# Designing a minibinder for ribosomal protein uS8

The target is small ribosomal subunit protein uS8 from the Microgenomates group.

Target sequence: MSVNDHLSDLLSRITNATLRRKEEVTAPFTKLTMAVGEVLVREKYIQSVDQKNDGKSRKLVLRLRYVDGNPSITGLGRVSKPGVRIYVRSGRIPLVLGGKGLVIISTSKGVMSGSQARKKRLGGEVICKVW

Starting binder: SEKEELLILIEEAIEWAEEDKEEFLAHIKKDKELYGEDVGLTDEEVYQKRLKELKEKVKELKQ

A model of the two together, with the target as the first chain:
Amino acid sequence: MSVNDHLSDLLSRITNATLRRKEEVTAPFTKLTMAVGEVLVREKYIQSVDQKNDGKSRKLVLRLRYVDGNPSITGLGRVSKPGVRIYVRSGRIPLVLGGKGLVIISTSKGVMSGSQARKKRLGGEVICKVW
Amino acid sequence: SEKEELLILIEEAIEWAEEDKEEFLAHIKKDKELYGEDVGLTDEEVYQKRLKELKEKVKELKQ
């Protein structure tokens, strides 16, 4: 996993933080990491996402969500990567765990969950899977 | 299998890019904004780059 793939870095930081039961995760800010965080909030996988500037760089701050001591995020997987971006039409948006999880997809109308994209009949780039 | 699922998605993406280039380009333009990539490349140059990447991945997966 390279420094040039900030989303993969974010996903790894979230995974490690949930194993350690941390309340927050910090990561470098990009438009993509912010957008993914916003979908995770909307779908109730994390409590909140914010950005802050520490005088040197913009940072993304996510507050993790736990229910009865268990992290709401069970797993994360990158799908589209630098060097091979994965695009699908709305009819081919993949399901995760038969619909129990979701994909996050970048469409012409923004970054959203796969179920939202299917309802809007939008295709796009499959960013990652969440469950 | 995961390899077979990925191959299907990539082949369908190639088909989409070749059948409806303008629709596919709309997603590429969004990717440039989202990733902050490809400063100095035209839309056509990015389209050809993405299409080449997809086709190369198909060859790799079919080995």

All structures and outcomes here are computational predictions, and none comes from a laboratory measurement.

## Trp16 to Gln and His27 to Asn

With binder mutations Trp16 to Gln and His27 to Asn, predicted affinity is similar to that of the reference, the best design so far. Trp16 in helix 1 covers target Tyr87, Val88, Arg89 and Gly123, whereas Gln reaches only Arg89. In helix 2, Asn27 keeps target Tyr87 but loses Gly123 and Gly124. A new hydrogen bond from binder Lys30 to target Ser106 may compensate. The starting design remains the reference.

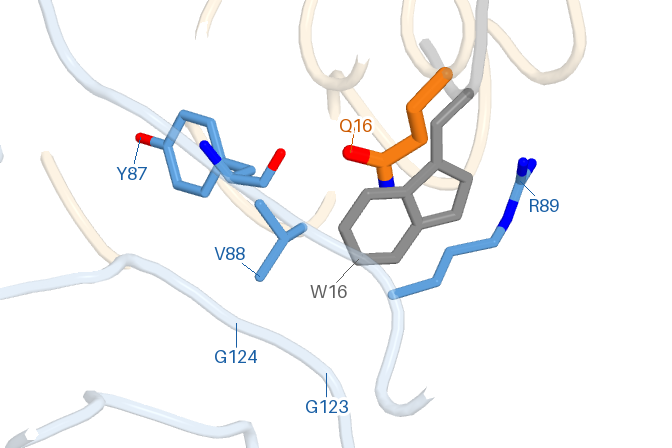
Trp16 to Gln near target Tyr87, Val88 and Arg89, with the old side chain gray, the new one orange and target residues blue. Throughout, dashed lines are the polar contacts of just the one model drawn; the text goes by what most predictions agree on, which may be fewer bonds.

## Glu19 to Phe

With Glu19 to Phe, the modelled complex holds as before. Glu19 in helix 1 forms a salt bridge with target Arg89, which Phe only grazes. That bridge seems dispensable, and the reference stands.

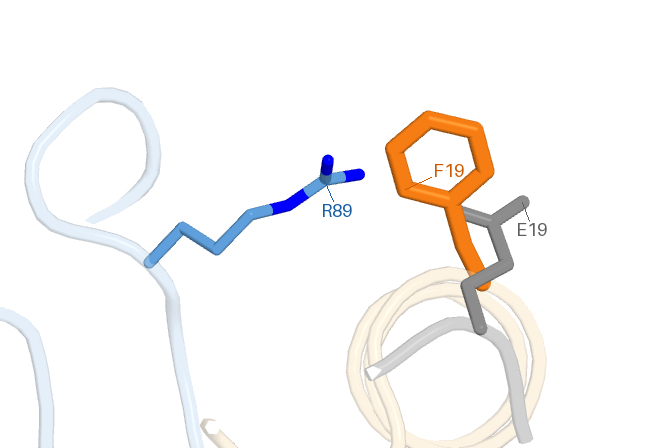
Glu19 to Phe beside target Arg89.

## Glu33 to Arg and Leu54 to Asp

This candidate tries Glu33 to Arg and Leu54 to Asp, and predicted binding holds steady. Arg33 in helix 2 brushes target Lys31, where Glu had no stable contact. In helix 3, Leu54 skims target Val84 and Arg85, and Asp only Arg85. Both positions are peripheral in this pose, and neither mutation is kept.

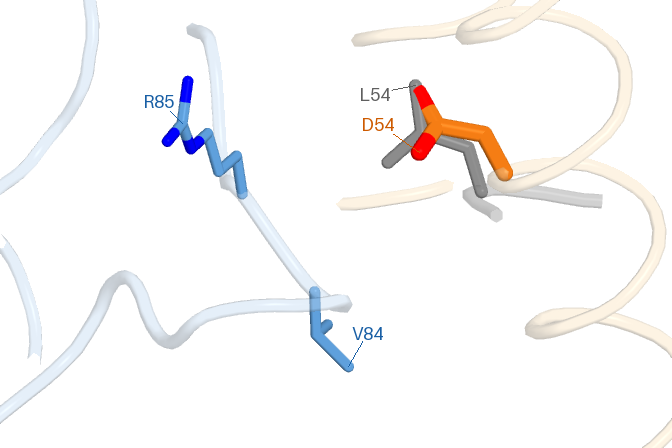
Leu54 to Asp near target Val84 and Arg85.

## Leu6 to Phe, Ile10 to Phe and Trp16 to Asn

Combining Leu6 to Phe, Ile10 to Phe and Trp16 to Asn gives far looser predicted binding. In the reference, Leu6 and Ile10 rest on target Ile86, while Trp16 covers the stretch from Tyr87 to Arg89. The candidate cannot be placed reliably, so its contacts are unknown. Reshaping so much of helix 1 may spoil its fit, but no single mutation can be blamed. All are discarded.

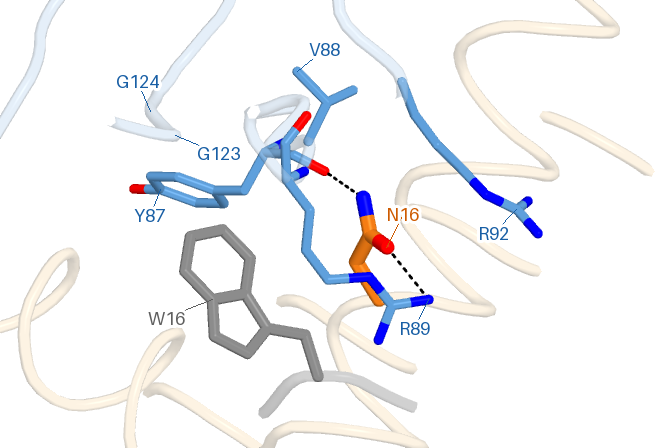
Trp16 to Asn with target Tyr87, Val88, Arg89 and Gly123.

## Glu19 to Asp, Phe24 to Tyr and Glu53 to Lys

According to the prediction, the variant with Glu19 to Asp, Phe24 to Tyr and Glu53 to Lys binds much like the reference. Asp19 preserves the salt bridge to target Arg89, and Tyr24 in helix 2 still lies against target Tyr87. Lys53 in helix 3 largely withdraws from target Gly83. The conservative swaps retain their chemistry, and the reference stays.

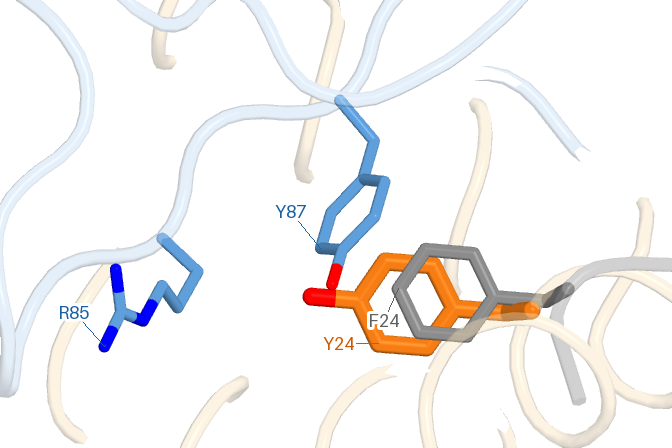
Phe24 to Tyr near target Arg85 and Tyr87.

## Ile8 to Lys, Leu9 to Glu and Lys30 to Phe

The variant carrying Ile8 to Lys, Leu9 to Glu and Lys30 to Phe has higher predicted affinity. Lys30 in helix 2 hardly reaches target Ser106 and Thr107, but Phe settles against Thr107, Ser108, Gly110 and Val111. Glycine has no side chain, which can leave room for a flat ring to approach the backbone.

The helix 1 changes look less helpful: Lys8 sits near the like charge of target Arg92, and Glu9 loosens the hold Leu had on target Ile86. Phe30 is thus a plausible contributor, although it is not isolated. All three mutations enter the new reference.

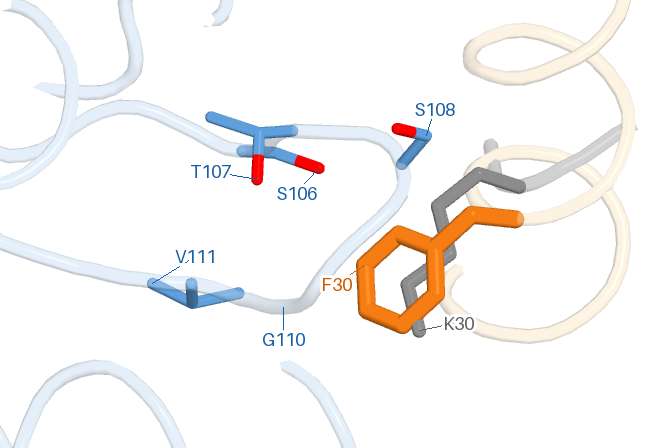
Lys30 to Phe with target Thr107, Ser108, Gly110 and Val111.

## Glu9 to Asp

After Glu9 to Asp, the predicted complex is about as stable as before. Glu only skims target Ile86 and Tyr87, while the shorter Asp rests on Ile86. The closer contact brings no evident benefit, so Glu9 remains.

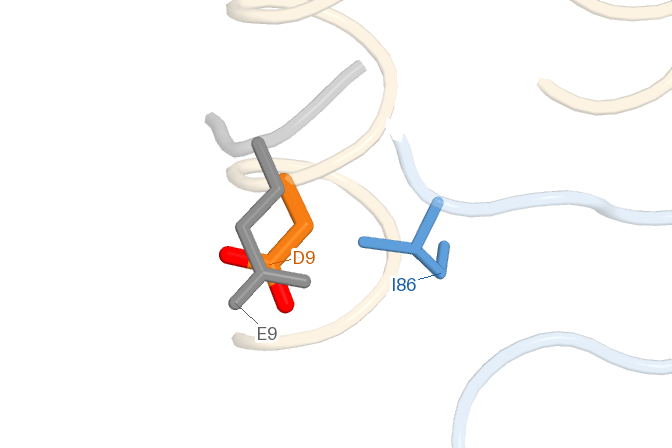
Glu9 to Asp beside target Ile86.

## Trp16 to Tyr

Trying Trp16 to Tyr raises predicted binding. Tyr keeps the contacts with target Tyr87, Val88, Arg89 and Gly123, giving up Gly124. Meanwhile, binder Glu23 gains a hydrogen bond to the backbone of target Gly123, and binder His27 gains one to target Ser106. The smaller ring may preserve the useful packing while letting its neighbors settle. Tyr16 joins the reference.

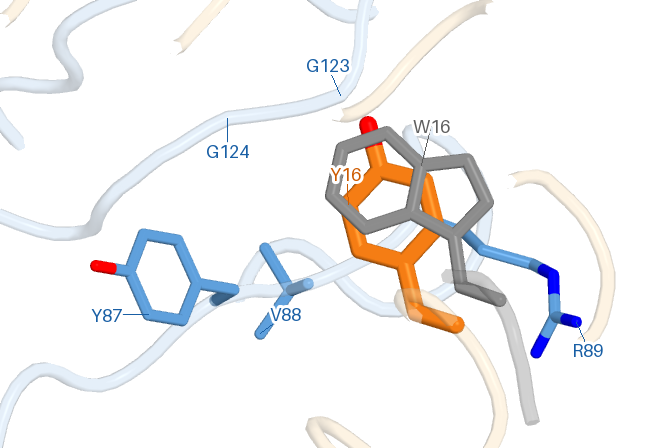
Trp16 to Tyr with target Tyr87, Val88, Arg89, Gly123 and Gly124.

## Asp31 to Asn and Leu54 to Met

With Asp31 to Asn and Leu54 to Met, the binder is predicted to hold the target more tightly. Asp31 in helix 2 forms a salt bridge with target Arg85 but also sits near the negative charge of target Glu125. Neutral Asn can both donate and accept hydrogen bonds, and it bonds to both residues. Met54 touches target Tyr87, as Leu does in the reference. Relief of repulsion is a reasonable explanation, though Met may contribute too. Both mutations carry forward.

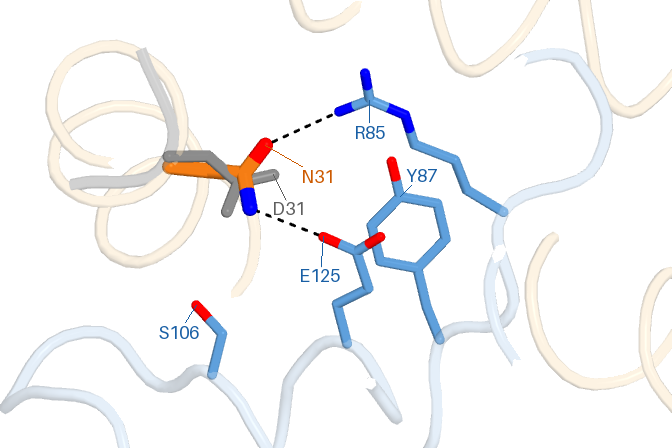
Asp31 to Asn among target Arg85, Tyr87, Ser106 and Glu125.

## Glu33 to Gln

The prediction has the Glu33 to Gln variant binding no differently from the reference. Glu33 now has a salt bridge to target Lys31, which Gln gives up, while binder Asn31 gains a hydrogen bond to target Ser106. The changes may cancel, or the bridge may be worth little. Glu33 stays.

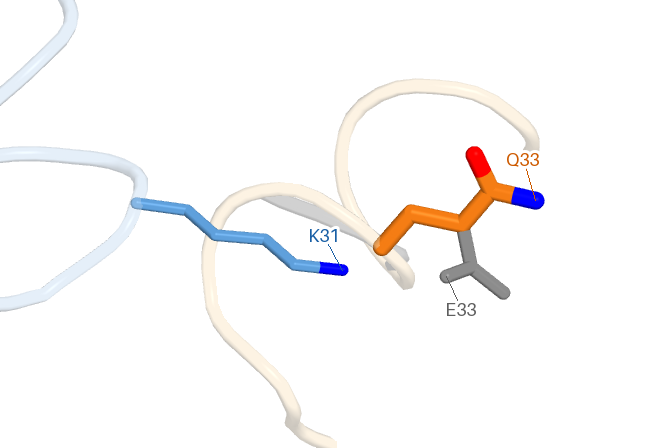
Glu33 to Gln beside target Lys31.

## Glu12 to Lys

For Glu12 to Lys, computed affinity is similar to the reference. Glu12 in helix 1 only brushes target Arg89 and Arg92, and Lys lies against Arg92. Long, flexible side chains can touch while keeping their charged tips apart, which may explain why the charge reversal is tolerated. It is not adopted.

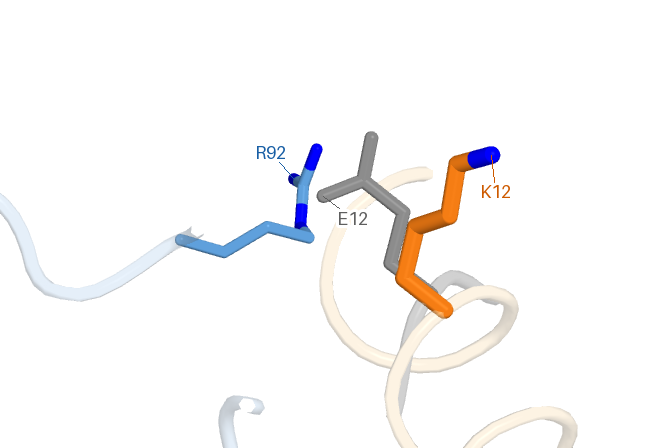
Glu12 to Lys beside target Arg92.

## His27 to Lys and Phe30 to Tyr

With His27 to Lys and Phe30 to Tyr, the modelled complex weakens. Lys27 keeps target Tyr87, Thr107 and Gly124, but loses the histidine's contact with Glu125 and its hydrogen bond to the Ser106 backbone. Tyr30 retains target Gly110 while losing Ser108 and Val111. Helix 2 appears less well seated, but the pair does not reveal which mutation is responsible. Neither is kept.

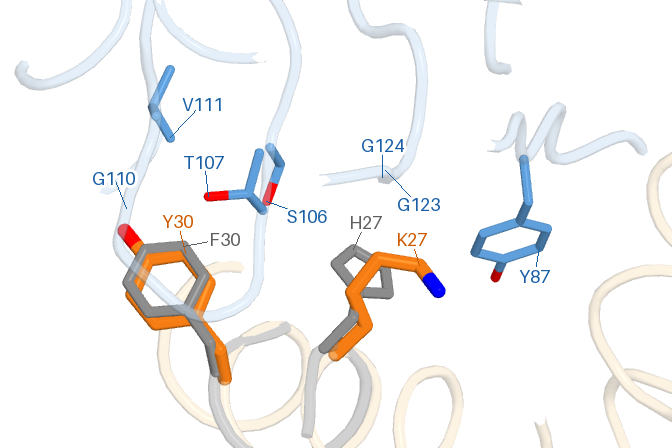
His27 to Lys and Phe30 to Tyr near target Tyr87, Ser106, Thr107, Gly110 and Val111.

## Leu6 to Phe

When Leu6 to Phe is tried alone, predicted binding drops. Leu rests on target Val84, and Phe reaches both Val84 and Ile86, so the contacts do not explain the decline. The rigid ring may fit awkwardly, and it could have contributed to the earlier triple mutant's result. Leu6 remains.

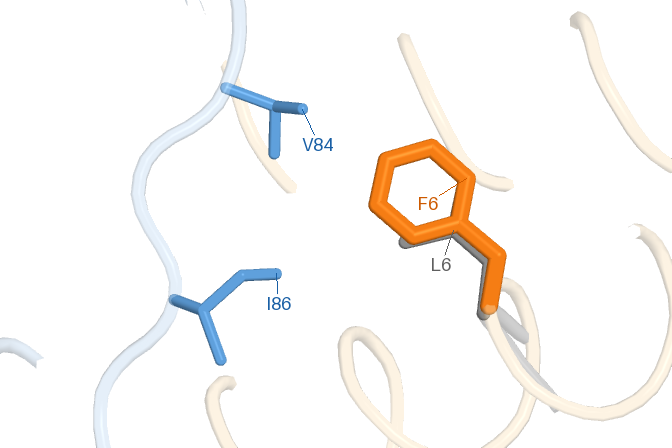
Leu6 to Phe near target Val84 and Ile86.

## Glu37 to Trp

Glu37 to Trp is predicted to loosen the binder's grip. Glu37, in the loop after helix 2, forms a salt bridge with target Arg85. Trp lies against that arginine without balancing its charge. Although binder Tyr35 gains a hydrogen bond to Arg85, this apparently cannot replace the acidic partner. Glu37 is retained.

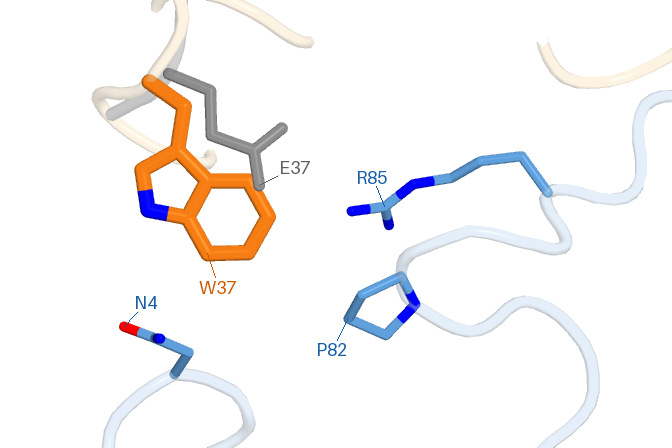
Glu37 to Trp near target Asn4, Pro82 and Arg85.

## Glu12 to Gln, Phe30 to Lys and Asn31 to Asp

According to the prediction, the candidate with Glu12 to Gln, Phe30 to Lys and Asn31 to Asp binds worse than the reference. Gln12 moves against target Arg92. Lys30 only skims the target loop that Phe covered, and Asp31 regains both the salt bridge to target Arg85 and the repulsion from Glu125. The two reversions support the earlier interpretations without separating their effects. The candidate is dropped.

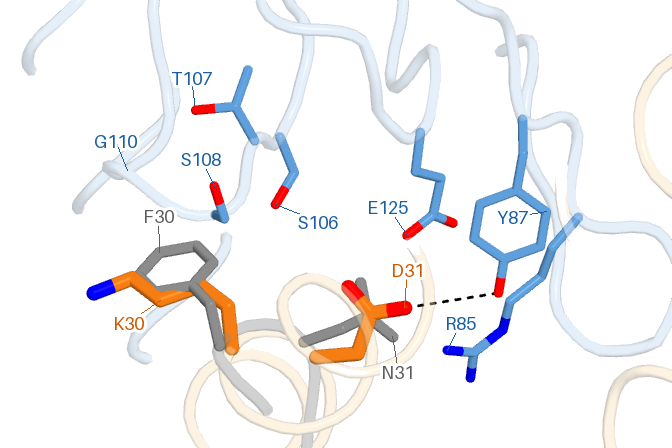
Phe30 to Lys and Asn31 to Asp near target Arg85, Ser108, Gly110 and Glu125.

## Leu34 to Trp

The Leu34 to Trp variant has lower predicted affinity. Leu34 in helix 2 nestles against target Lys31, Leu32 and Val111, whereas Trp touches only Lys31. Binder Glu23 and His27 also lose their hydrogen bonds to the target backbone. Trp is probably too bulky for this spot and shifts the helix. Leu34 stays.

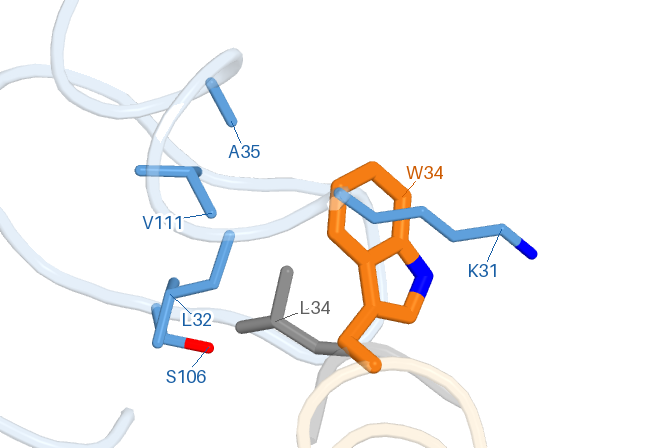
Leu34 to Trp near target Lys31, Leu32 and Val111.

## Arg50 to Tyr

Owing to Arg50 to Tyr, the predicted complex strengthens. Arg50 in helix 3 places a positive charge near target Arg85. Tyr removes it, lies against Arg85 and Tyr87, and hydrogen bonds to the Arg85 backbone. Trading repulsion for packing and a polar bond likely explains the gain, even though binder Glu23 and His27 lose their hydrogen bonds to the target backbone. Tyr50 enters the reference.

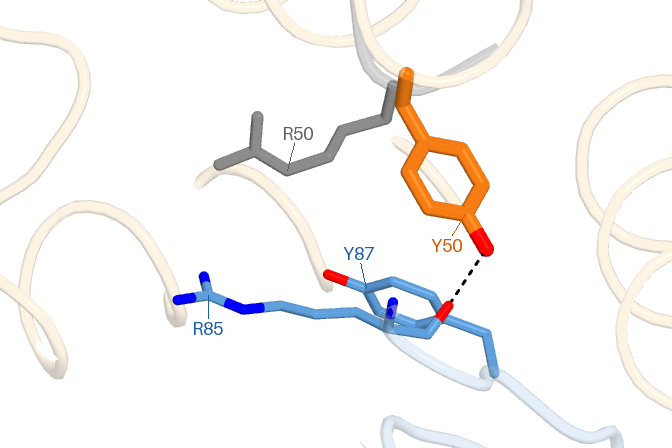
Arg50 to Tyr beside target Arg85 and Tyr87.

## Phe30 to Tyr

With Phe30 to Tyr tried alone, predicted binding holds steady. Tyr loses target Thr107 but keeps Ser108, Gly110 and Val111, so either ring seems acceptable. This points toward His27 to Lys as the problem in the earlier pair, though the reference has changed since then. Phe30 remains.

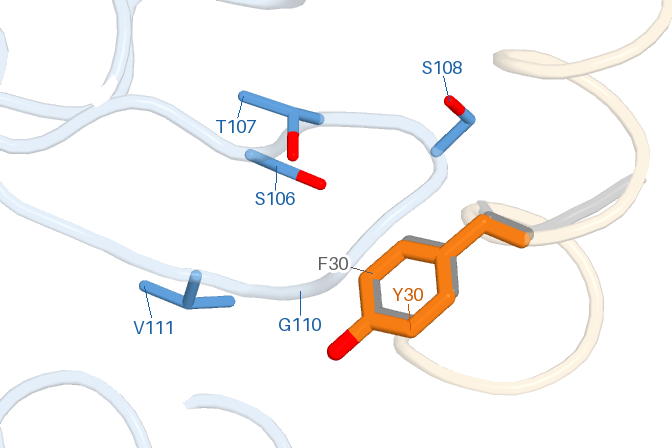
Phe30 to Tyr with target Thr107, Ser108, Gly110 and Val111.

## Glu9 to Val

With Glu9 to Val, the binder is expected to hold the target much as the reference does. Both residues rest on target Ile86. Since Asp is also tolerated, this position seems indifferent to the choice between acidic and hydrophobic. Glu9 stays.

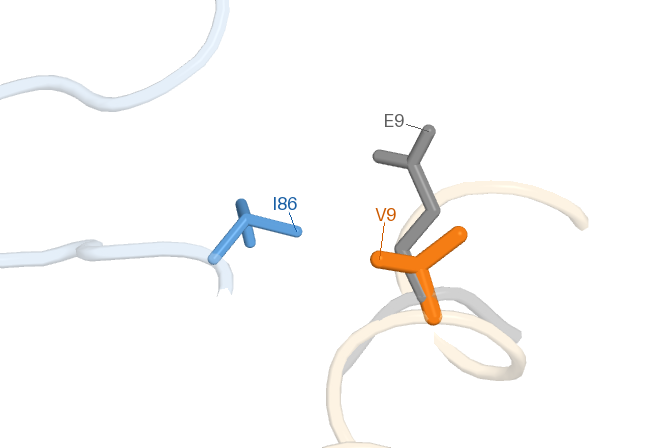
Glu9 to Val beside target Ile86.

## The final design

The best design overall is the reference established by Arg50 to Tyr. It also carries Ile8 to Lys, Leu9 to Glu, Trp16 to Tyr, Lys30 to Phe, Asp31 to Asn and Leu54 to Met. Its interface is modelled confidently, and it is predicted to bind far better than the starting design.

Final binder: SEKEELLKEIEEAIEYAEEDKEEFLAHIKFNKELYGEDVGLTDEEVYQKYLKEMKEKVKELKQ

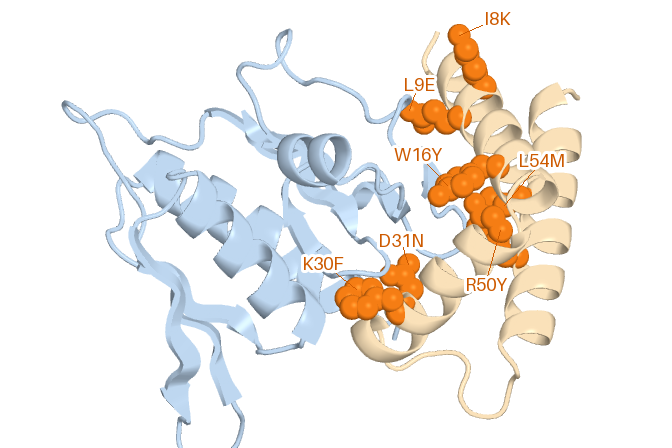
The final complex, with the target pale blue, the binder pale orange and side chains that differ from the start as orange spheres.

## What this target wants from a binder

The predictions favor a binder that surrounds the target strand running from Val84 to Arg89, especially Arg85 and Tyr87. Binder Tyr16 and Tyr50 supply aromatic packing there, supported by Phe24, His27 and Tyr35. Near target Arg85, the preferred arrangement is an acid at binder position 37, tyrosine at 50, and probably a neutral amide at 31, which also faces target Glu125.

Along helix 2, the predictions favor Phe or Tyr at position 30, against target Ser108, Gly110 and Val111, and leucine at 34, against target Leu32 and Val111. Binder positions 9, 12, 19 and 33 tolerate the substitutions tried, including some that remove salt bridges.

The predictions argue against large rings at binder positions 6, 34 and 37, and against Arg at 50. With less certainty, because these were tested only in combination, they also disfavor Lys at 27 or 30 and Asp at 31.